Mutating a minibinder against a phage major tail protein

The starting design was a 63-residue minibinder of three helices, set against a phi13 family phage major tail protein from Bacillaceae.

Target sequence: MSEGKPIVGLRDIHYAILTSDGVDGTEYETPKRIVGGINVSITPTVNDSTLYADDGPSENDASLGEIGVALNTKGLPKEAQADLLGHKVNSDGVLVKSTNDQAPYVALGFRSLLSGGGYRYVWLYKGRFRPQEQNYQTKGENIEYQTPTINATFVRRESDDQWQAVVDQNDPDIAPGVIENWFNEVYEEASEV

Starting binder sequence: SNRMNEEQLRAAIHRHVASARSYRRKGYEAALARALAKLERLRRRYGARYERLLREVLREIDQ

This is the structural model for those sequences.
Amino acid sequence: MSEGKPIVGLRDIHYAILTSDGVDGTEYETPKRIVGGINVSITPTVNDSTLYADDGPSENDASLGEIGVALNTKGLPKEAQADLLGHKVNSDGVLVKSTNDQAPYVALGFRSLLSGGGYRYVWLYKGRFRPQEQNYQTKGENIEYQTPTINATFVRRESDDQWQAVVDQNDPDIAPGVIENWFNEVYEEASEV
Amino acid sequence: SNRMNEEQLRAAIHRHVASARSYRRKGYEAALARALAKLERLRRRYGARYERLLREVLREIDQ
Repeated sequence: MSEGKPIVGLRDIHYAILTSDGVDGTEYETPKRIVGGINVSITPTVNDSTLYADDGPSENDASLGEIGVALNTKGLPKEAQADLLGHKVNSDGVLVKSTNDQAPYVALGFRSLLSGGGYRYVWLYKGRFRPQEQNYQTKGENIEYQTPTINATFVRRESDDQWQAVVDQNDPDIAPGVIENWFNEVYEEASEV
Repeated sequence: SNRMNEEQLRAAIHRHVASARSYRRKGYEAALARALAKLERLRRRYGARYERLLREVLREIDQ
């Protein structure tokens, strides 16, 4: 087990636009792969109302807040930029960004190599990405590859309060097709009614 | 609001019909049940609009 090593083996980073989320359920578009993804950092926020300065003994006061997400890439393709940030690629192939563009909610999916072998498959269900500062450099003696980080805030879904789905490839009793179809559609529990 | 327009609804129906057919062919019963539940929820929410669009989608898929 190699603690402290960088995340290497993140693969198959996908996003899917969330087109509906309400009391009647959720709908997602077909996931699209982001080629060139390097790393995903996920930082859940815990809402702790006990003010531990009072030396409170209970850990039961914590609740999950918003989830910070940072996606690091070798370069975000213009289709992904358009989809994630609400911009448009026009018929001339030009990515056009307008001040009224609104980033849609999306799901973010990927798989991560585990230290014991096999992959952990993940969906984060509902988040919005934000544009980051753009830097352009003239090529010189030291070539610097742009590996931008794009940040998002993820939240629970309105429909069912879920925020994440996880399955480890080597878990027992995984239903047939779950792993095979993980990136073909956003995994969702069956509705009871 | 959280309602889909007609283009989005047609696309959602198409995705779930295609998924259901694939899962049935492959014998993925849990996945099939999820796809059918998605279609039933759309039917309940969109009513006659769903029924019309479903027929259109089925004609396109069966071409």

All structures and binding effects described here were computed by a prediction model, and none was measured in a laboratory.

The binder laid its first two helices across two acidic stretches of the target. In one, target Glu27 was surrounded by binder Met4, Arg15, His16 and Leu42, while binder Arg45 paired with target Asp24. In the other, running from Pro176 to Ser191, the target met binder Tyr23, Lys26, Tyr28, Arg34 and Arg41. Binder Lys38 reached both stretches. Each mutant was compared with the best design so far, called the reference, which at first was the starting design.

N2D left predicted binding essentially unchanged. In the binder's opening loop, Asn2 hydrogen-bonded through its backbone to target Ser20, and aspartate did the same. A main-chain bond needs no particular side chain, which probably explains the tolerance. The mutation was not kept.

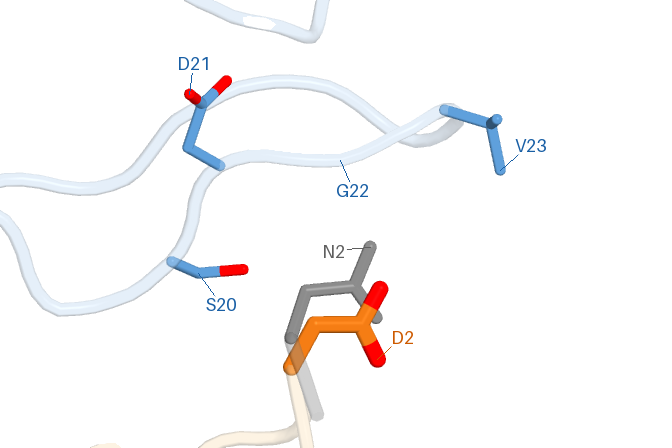
N2D beside target Ser20 and Asp21, with the old side chain in gray, the new one in orange and target residues in blue. The close-ups each come from a single predicted structure, whose polar contacts are dashed; the discussion ignores those that don't recur across predictions.

R34Y was predicted to bind worse and was discarded. Arg34, on the binder's second helix, had rested against target Tyr187, Glu189 and Ala190. Tyrosine instead lay against target Glu188 and hydrogen-bonded to it. A long, flexible, positive side chain may have suited this acidic loop better than a neutral ring.

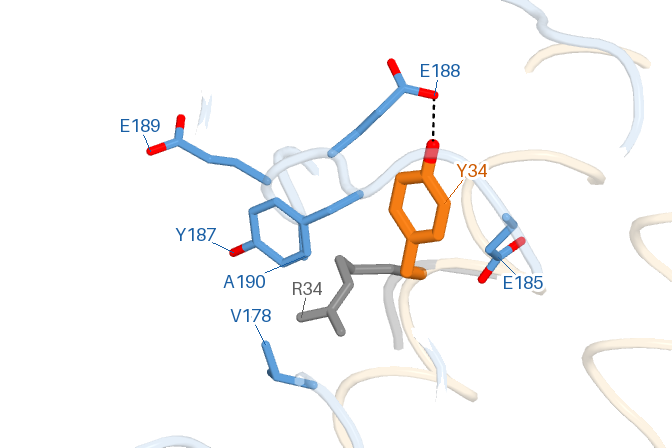
R34Y with target Tyr187, Glu188, Glu189 and Ala190.

With Q8N/Y23H, predicted affinity stayed about level, and the reference stood. On the first helix, Gln8 had only grazed target Thr19, and asparagine found no steady partner. His23 retained the tyrosine's contact with target Asn181 and its hydrogen bond to Glu185, though not its packing against that glutamate. Binder Ser19 also gained a hydrogen bond to Glu185. Losses and gains may have balanced, but neither mutation was tested alone.

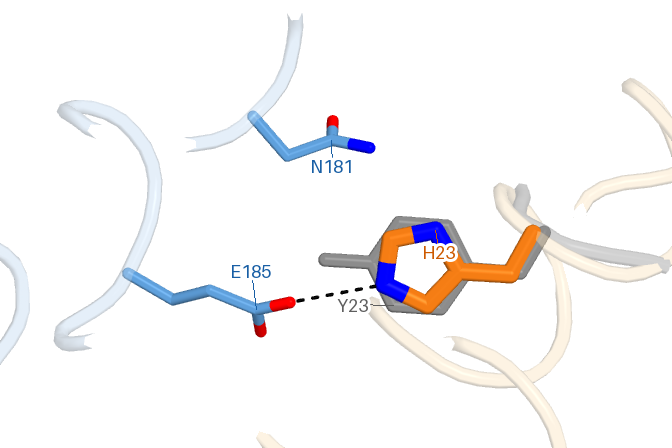
Y23H with target Asn181 and Glu185.

Y23R caused a large decrease in predicted affinity and was rejected. Tyr23 had lain against target Asn181 and Glu185, whereas the mutant could not be placed reliably on the target. A positive charge near a glutamate looks attractive, but together with the histidine result this suggests that the position favored a ring able to hydrogen-bond.

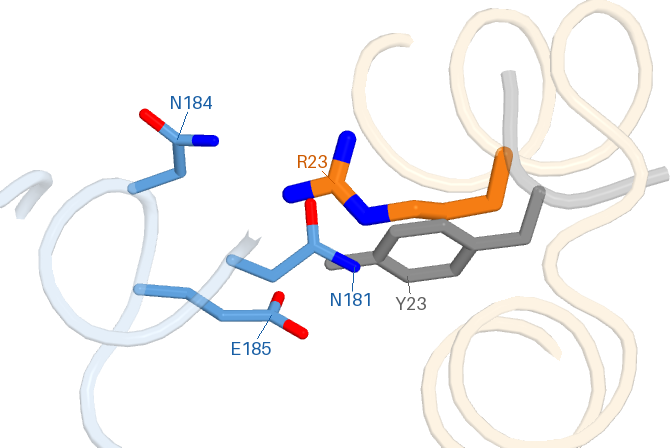
Y23R with target Asn181, Asn184 and Glu185.

M4K was predicted to bind far worse and was dropped. Met4, in the opening loop, had leaned on target Glu27, and with lysine no trustworthy arrangement of the complex emerged. Glutamate has a nonpolar stem beneath its charged tip, so a hydrophobic neighbor may have served better here than an opposite charge.

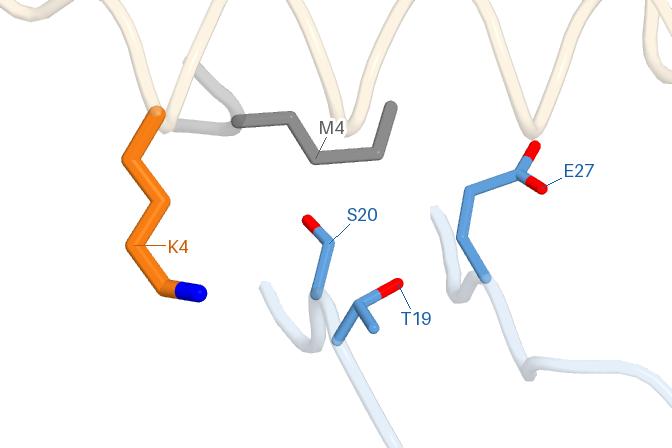
M4K overlaid on the earlier design's pose, with target Thr19, Ser20 and Glu27.

Predicted affinity decreased with Y28M, so tyrosine stayed. From the loop after the first helix, Tyr28 had covered target Pro176, Gly177 and Glu180 and hydrogen-bonded to that glutamate. Methionine touched only Gly177. Binder Lys26 also lost its salt bridge to target Glu180, and binder Tyr23 and Arg34 stopped packing against target Glu185 and Tyr187, respectively. Aromatic rings sit well on proline and glycine, and this one may have steadied its neighbors.

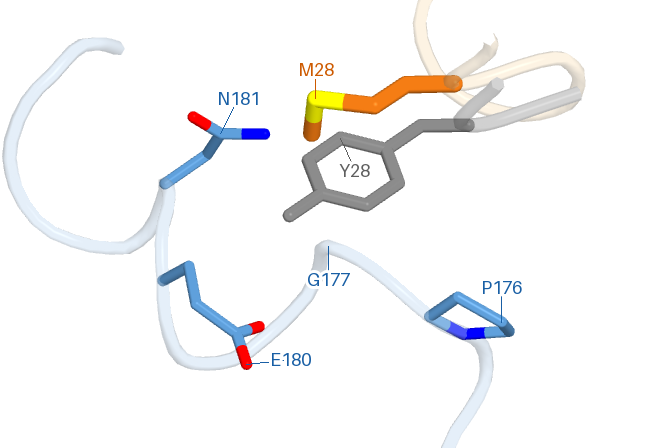
Y28M with target Pro176, Gly177 and Glu180.

L42V was predicted to bind worse and was set aside. Leu42, on the second helix, had pressed against target Glu27, which valine scarcely reached. Valine is shorter and less favorable in a helix, and either property could have contributed.

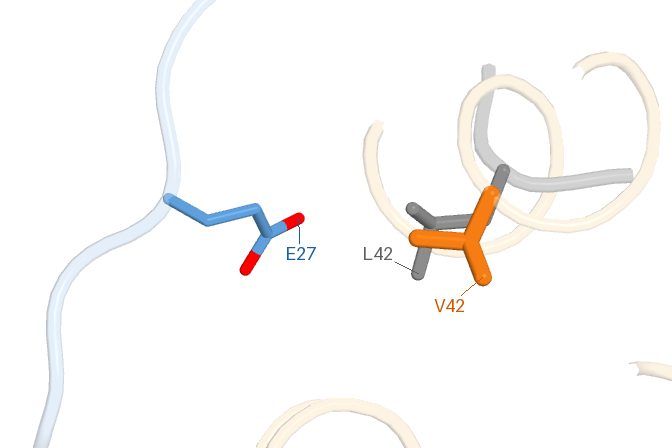
L42V with target Glu27.

K38R decreased predicted affinity and was not retained. From the second helix, Lys38 had linked the backbone of target Thr26 to the side chain of Glu188. Arginine kept the Glu188 salt bridge, added one to Glu185 and bonded to the Val186 backbone, but let go of Thr26. Elsewhere, binder Asn2 gained a hydrogen bond to the target Asp21 backbone, while binder Lys26 and Tyr28 lost contact with target Glu180. Tying the two target stretches together may have mattered more than extra bonds to one of them.

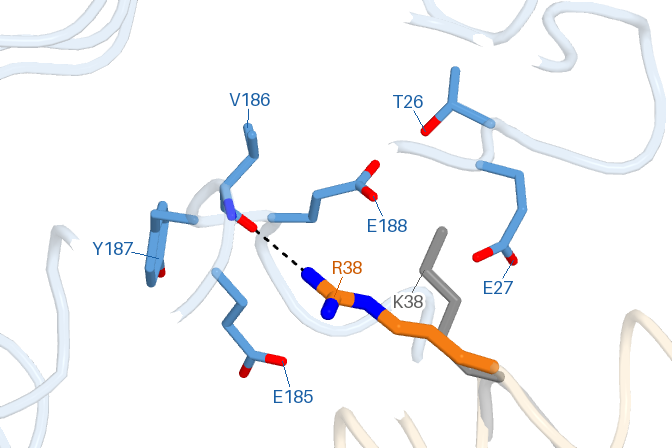
K38R with target Thr26, Glu185, Val186 and Glu188.

N2Q was predicted to bind about as well as the reference, which remained in place. Glutamine preserved the backbone hydrogen bond to target Ser20, as aspartate had, again suggesting that the choice among these polar side chains mattered little.

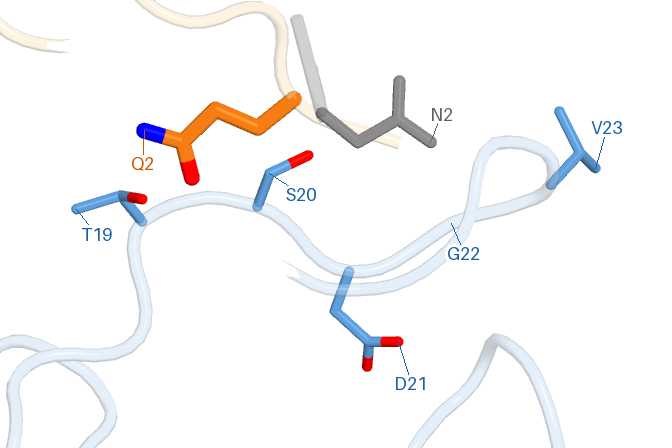
N2Q with target Thr19, Ser20 and Asp21.

R49E made no appreciable difference to predicted affinity and was not adopted. Neither side chain at this third-helix position had a steady target contact. The site was probably too remote for a charge reversal to matter, even against an acidic partner.

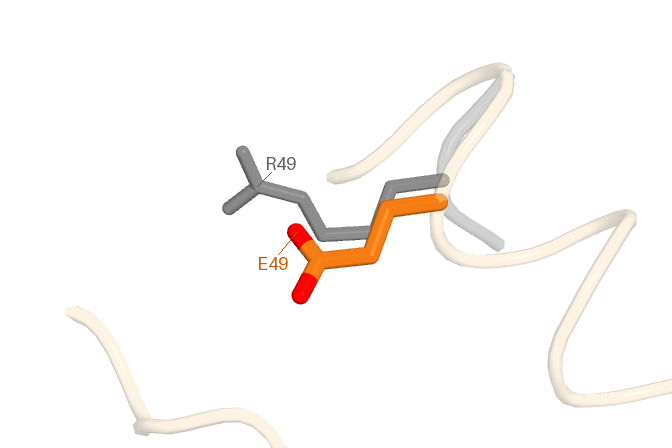
R49E, with no target residue near enough to be drawn.

For I61M, predicted binding was about the same, and isoleucine stayed. The position lay near the end of the third helix, where neither hydrophobic residue engaged the target.

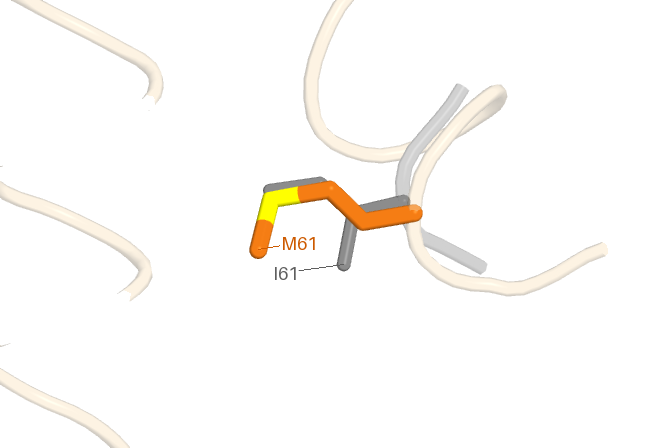
I61M, with no target residue close enough to appear.

S19R was predicted to bind better and became the reference. Ser19, on the first helix, had only brushed target Glu185. Arginine lay along that residue and formed a salt bridge with it, so added reach and positive charge plausibly explain the gain. Binder Arg41 also came against target Gly25. Binder Lys26 and Tyr28 lost their contacts with target Glu180, which suggests that those were dispensable and were not, by themselves, the cause of the earlier decreases.

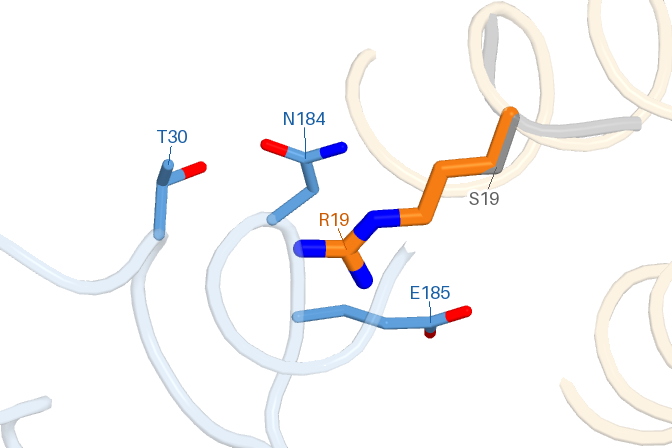
S19R with target Thr30, Asn184 and Glu185.

Predicted affinity increased with R45V, which joined S19R in the reference. Arg45, on the second helix, had both touched target Asp24 and formed a salt bridge with it, and valine kept only the packing. The contacts alone did not explain the gain. One possibility is that the salt bridge repaid too little for immobilizing a long side chain and stripping water from the charges.

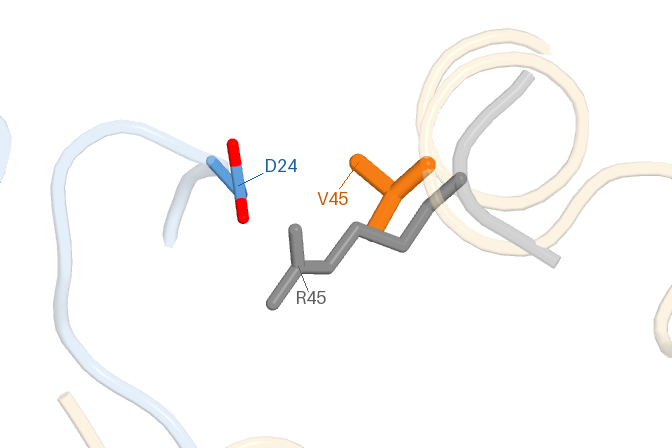
R45V with target Asp24.

K38P was predicted to bind far worse and was discarded. In the reference, Lys38 hydrogen-bonded to both the backbone and side chain of target Thr26 and paired with Glu188. The mutant had no dependable placement. Proline can supply none of those bonds, and it probably also distorted the second helix.

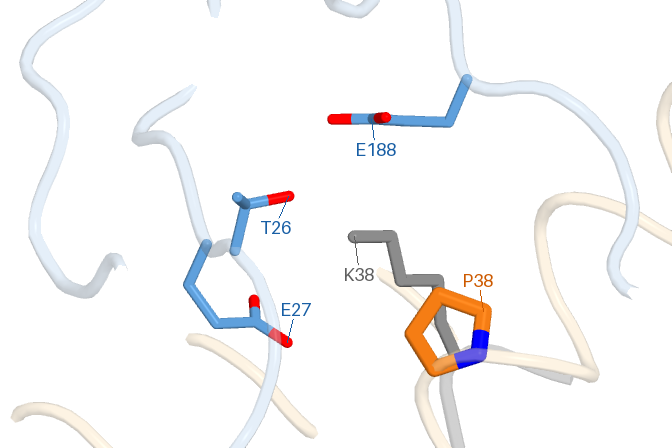
K38P with target Thr26, Glu27 and Glu188.

H16Q/K38L sharply decreased predicted affinity, leaving the reference unchanged. His16, on the first helix, had rested on target Glu27 and hydrogen-bonded to it, while Lys38 had held target Thr26 and Glu188. The mutant complex was too uncertain for its contacts to be read. Leucine cannot make lysine's polar bonds, which fits the other results at position 38, but the loss could not be assigned to either mutation alone.

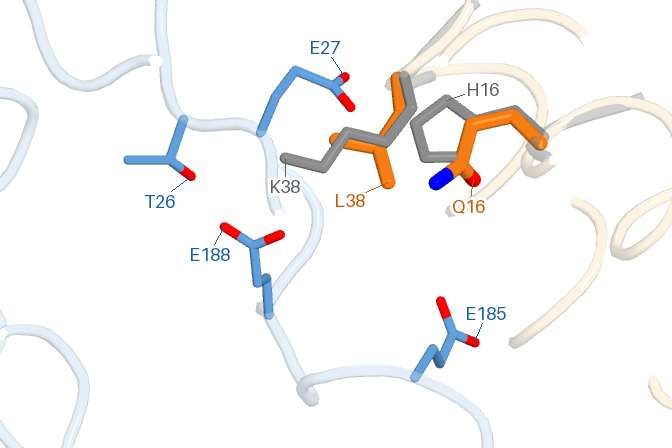
H16Q/K38L overlaid on the earlier design's pose, with target Thr26, Glu27 and Glu188.

With L42A, the design was predicted to bind worse, so leucine stayed. By then Leu42 made only glancing contact with target Glu27, and alanine made no steady contact at all. New interactions elsewhere did not compensate: binder Arg3 paired with target Asp24, binder Ala12 touched target Glu27, and binder Arg19 bonded to the target Asn184 backbone. Since valine had also fared worse, leucine's bulk may have supported the local structure beyond its direct contact.

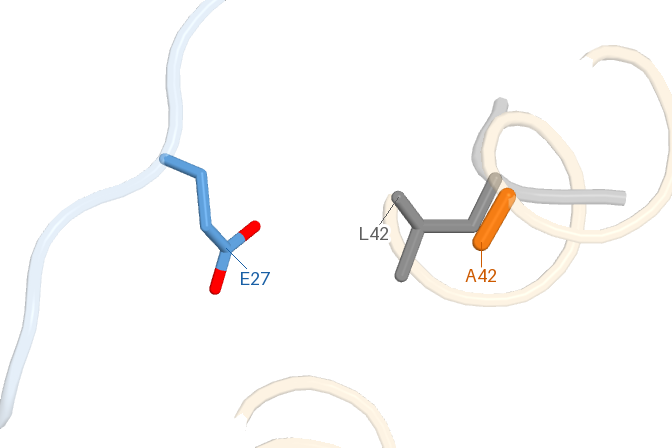
L42A with target Glu27.

M4L/A31L increased predicted affinity and was carried forward. Leu4 kept the contacts that methionine then had with target Thr19 and Glu27, and added Ser20. On the second helix, Ala31 had lacked a steady partner, whereas Leu31 settled against target Gly177, Val178 and Asn181. Binder Arg15 no longer touched target Glu29. Broader nonpolar packing is a likely explanation, though either leucine, or both, could have been responsible.

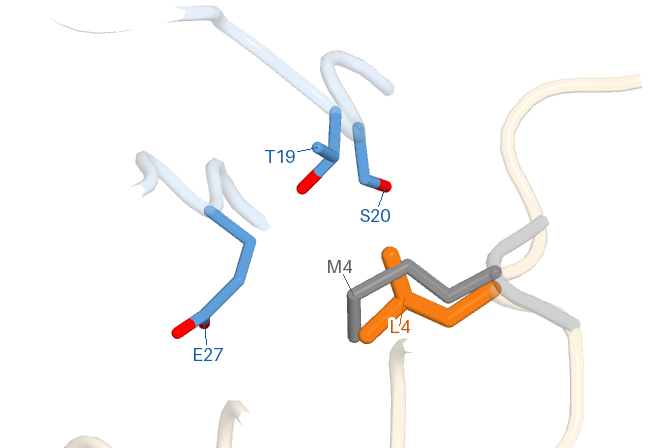
M4L with target Thr19, Ser20 and Glu27.

The best design overall carried M4L/S19R/A31L/R45V. It was predicted to bind far better than the starting design, with a confidently modelled interface.

Final binder sequence: SNRLNEEQLRAAIHRHVARARSYRRKGYEALLARALAKLERLRRVYGARYERLLREVLREIDQ

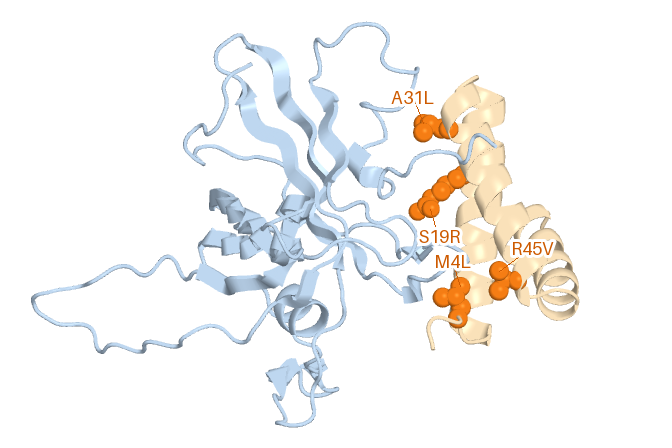
The whole final complex, with the target in pale blue, the binder in pale orange and the side chains of M4L/S19R/A31L/R45V as orange spheres.

The predictions favored a binder that held both acidic stretches of this target. Around target Glu27, that meant a hydrophobic residue at binder position 4 and a full-sized leucine at 42. Binder Arg15 and His16 supplied the polar bonds there, although neither was mutated alone. Lysine was preferred at 38, where it spanned target Thr26 and Glu188. Along the other stretch, the favored choices were arginine at 19 and 34, a hydrogen-bonding ring at 23, and tyrosine at 28 over target Pro176 and Gly177. Leucine at 31 was favored in company with leucine at 4, while positions 2, 49 and 61 were indifferent to the changes tried.

The predictions argued against shrinking binder Leu42, replacing Lys38, or removing the rings at 23 and 28. They also argued against adding positive charge simply because the target is acidic. Predicted binding improved with such a charge at 19 but fell steeply with one at 4 or 23, and at 45 a compact valine was preferred to a salt-bridging arginine.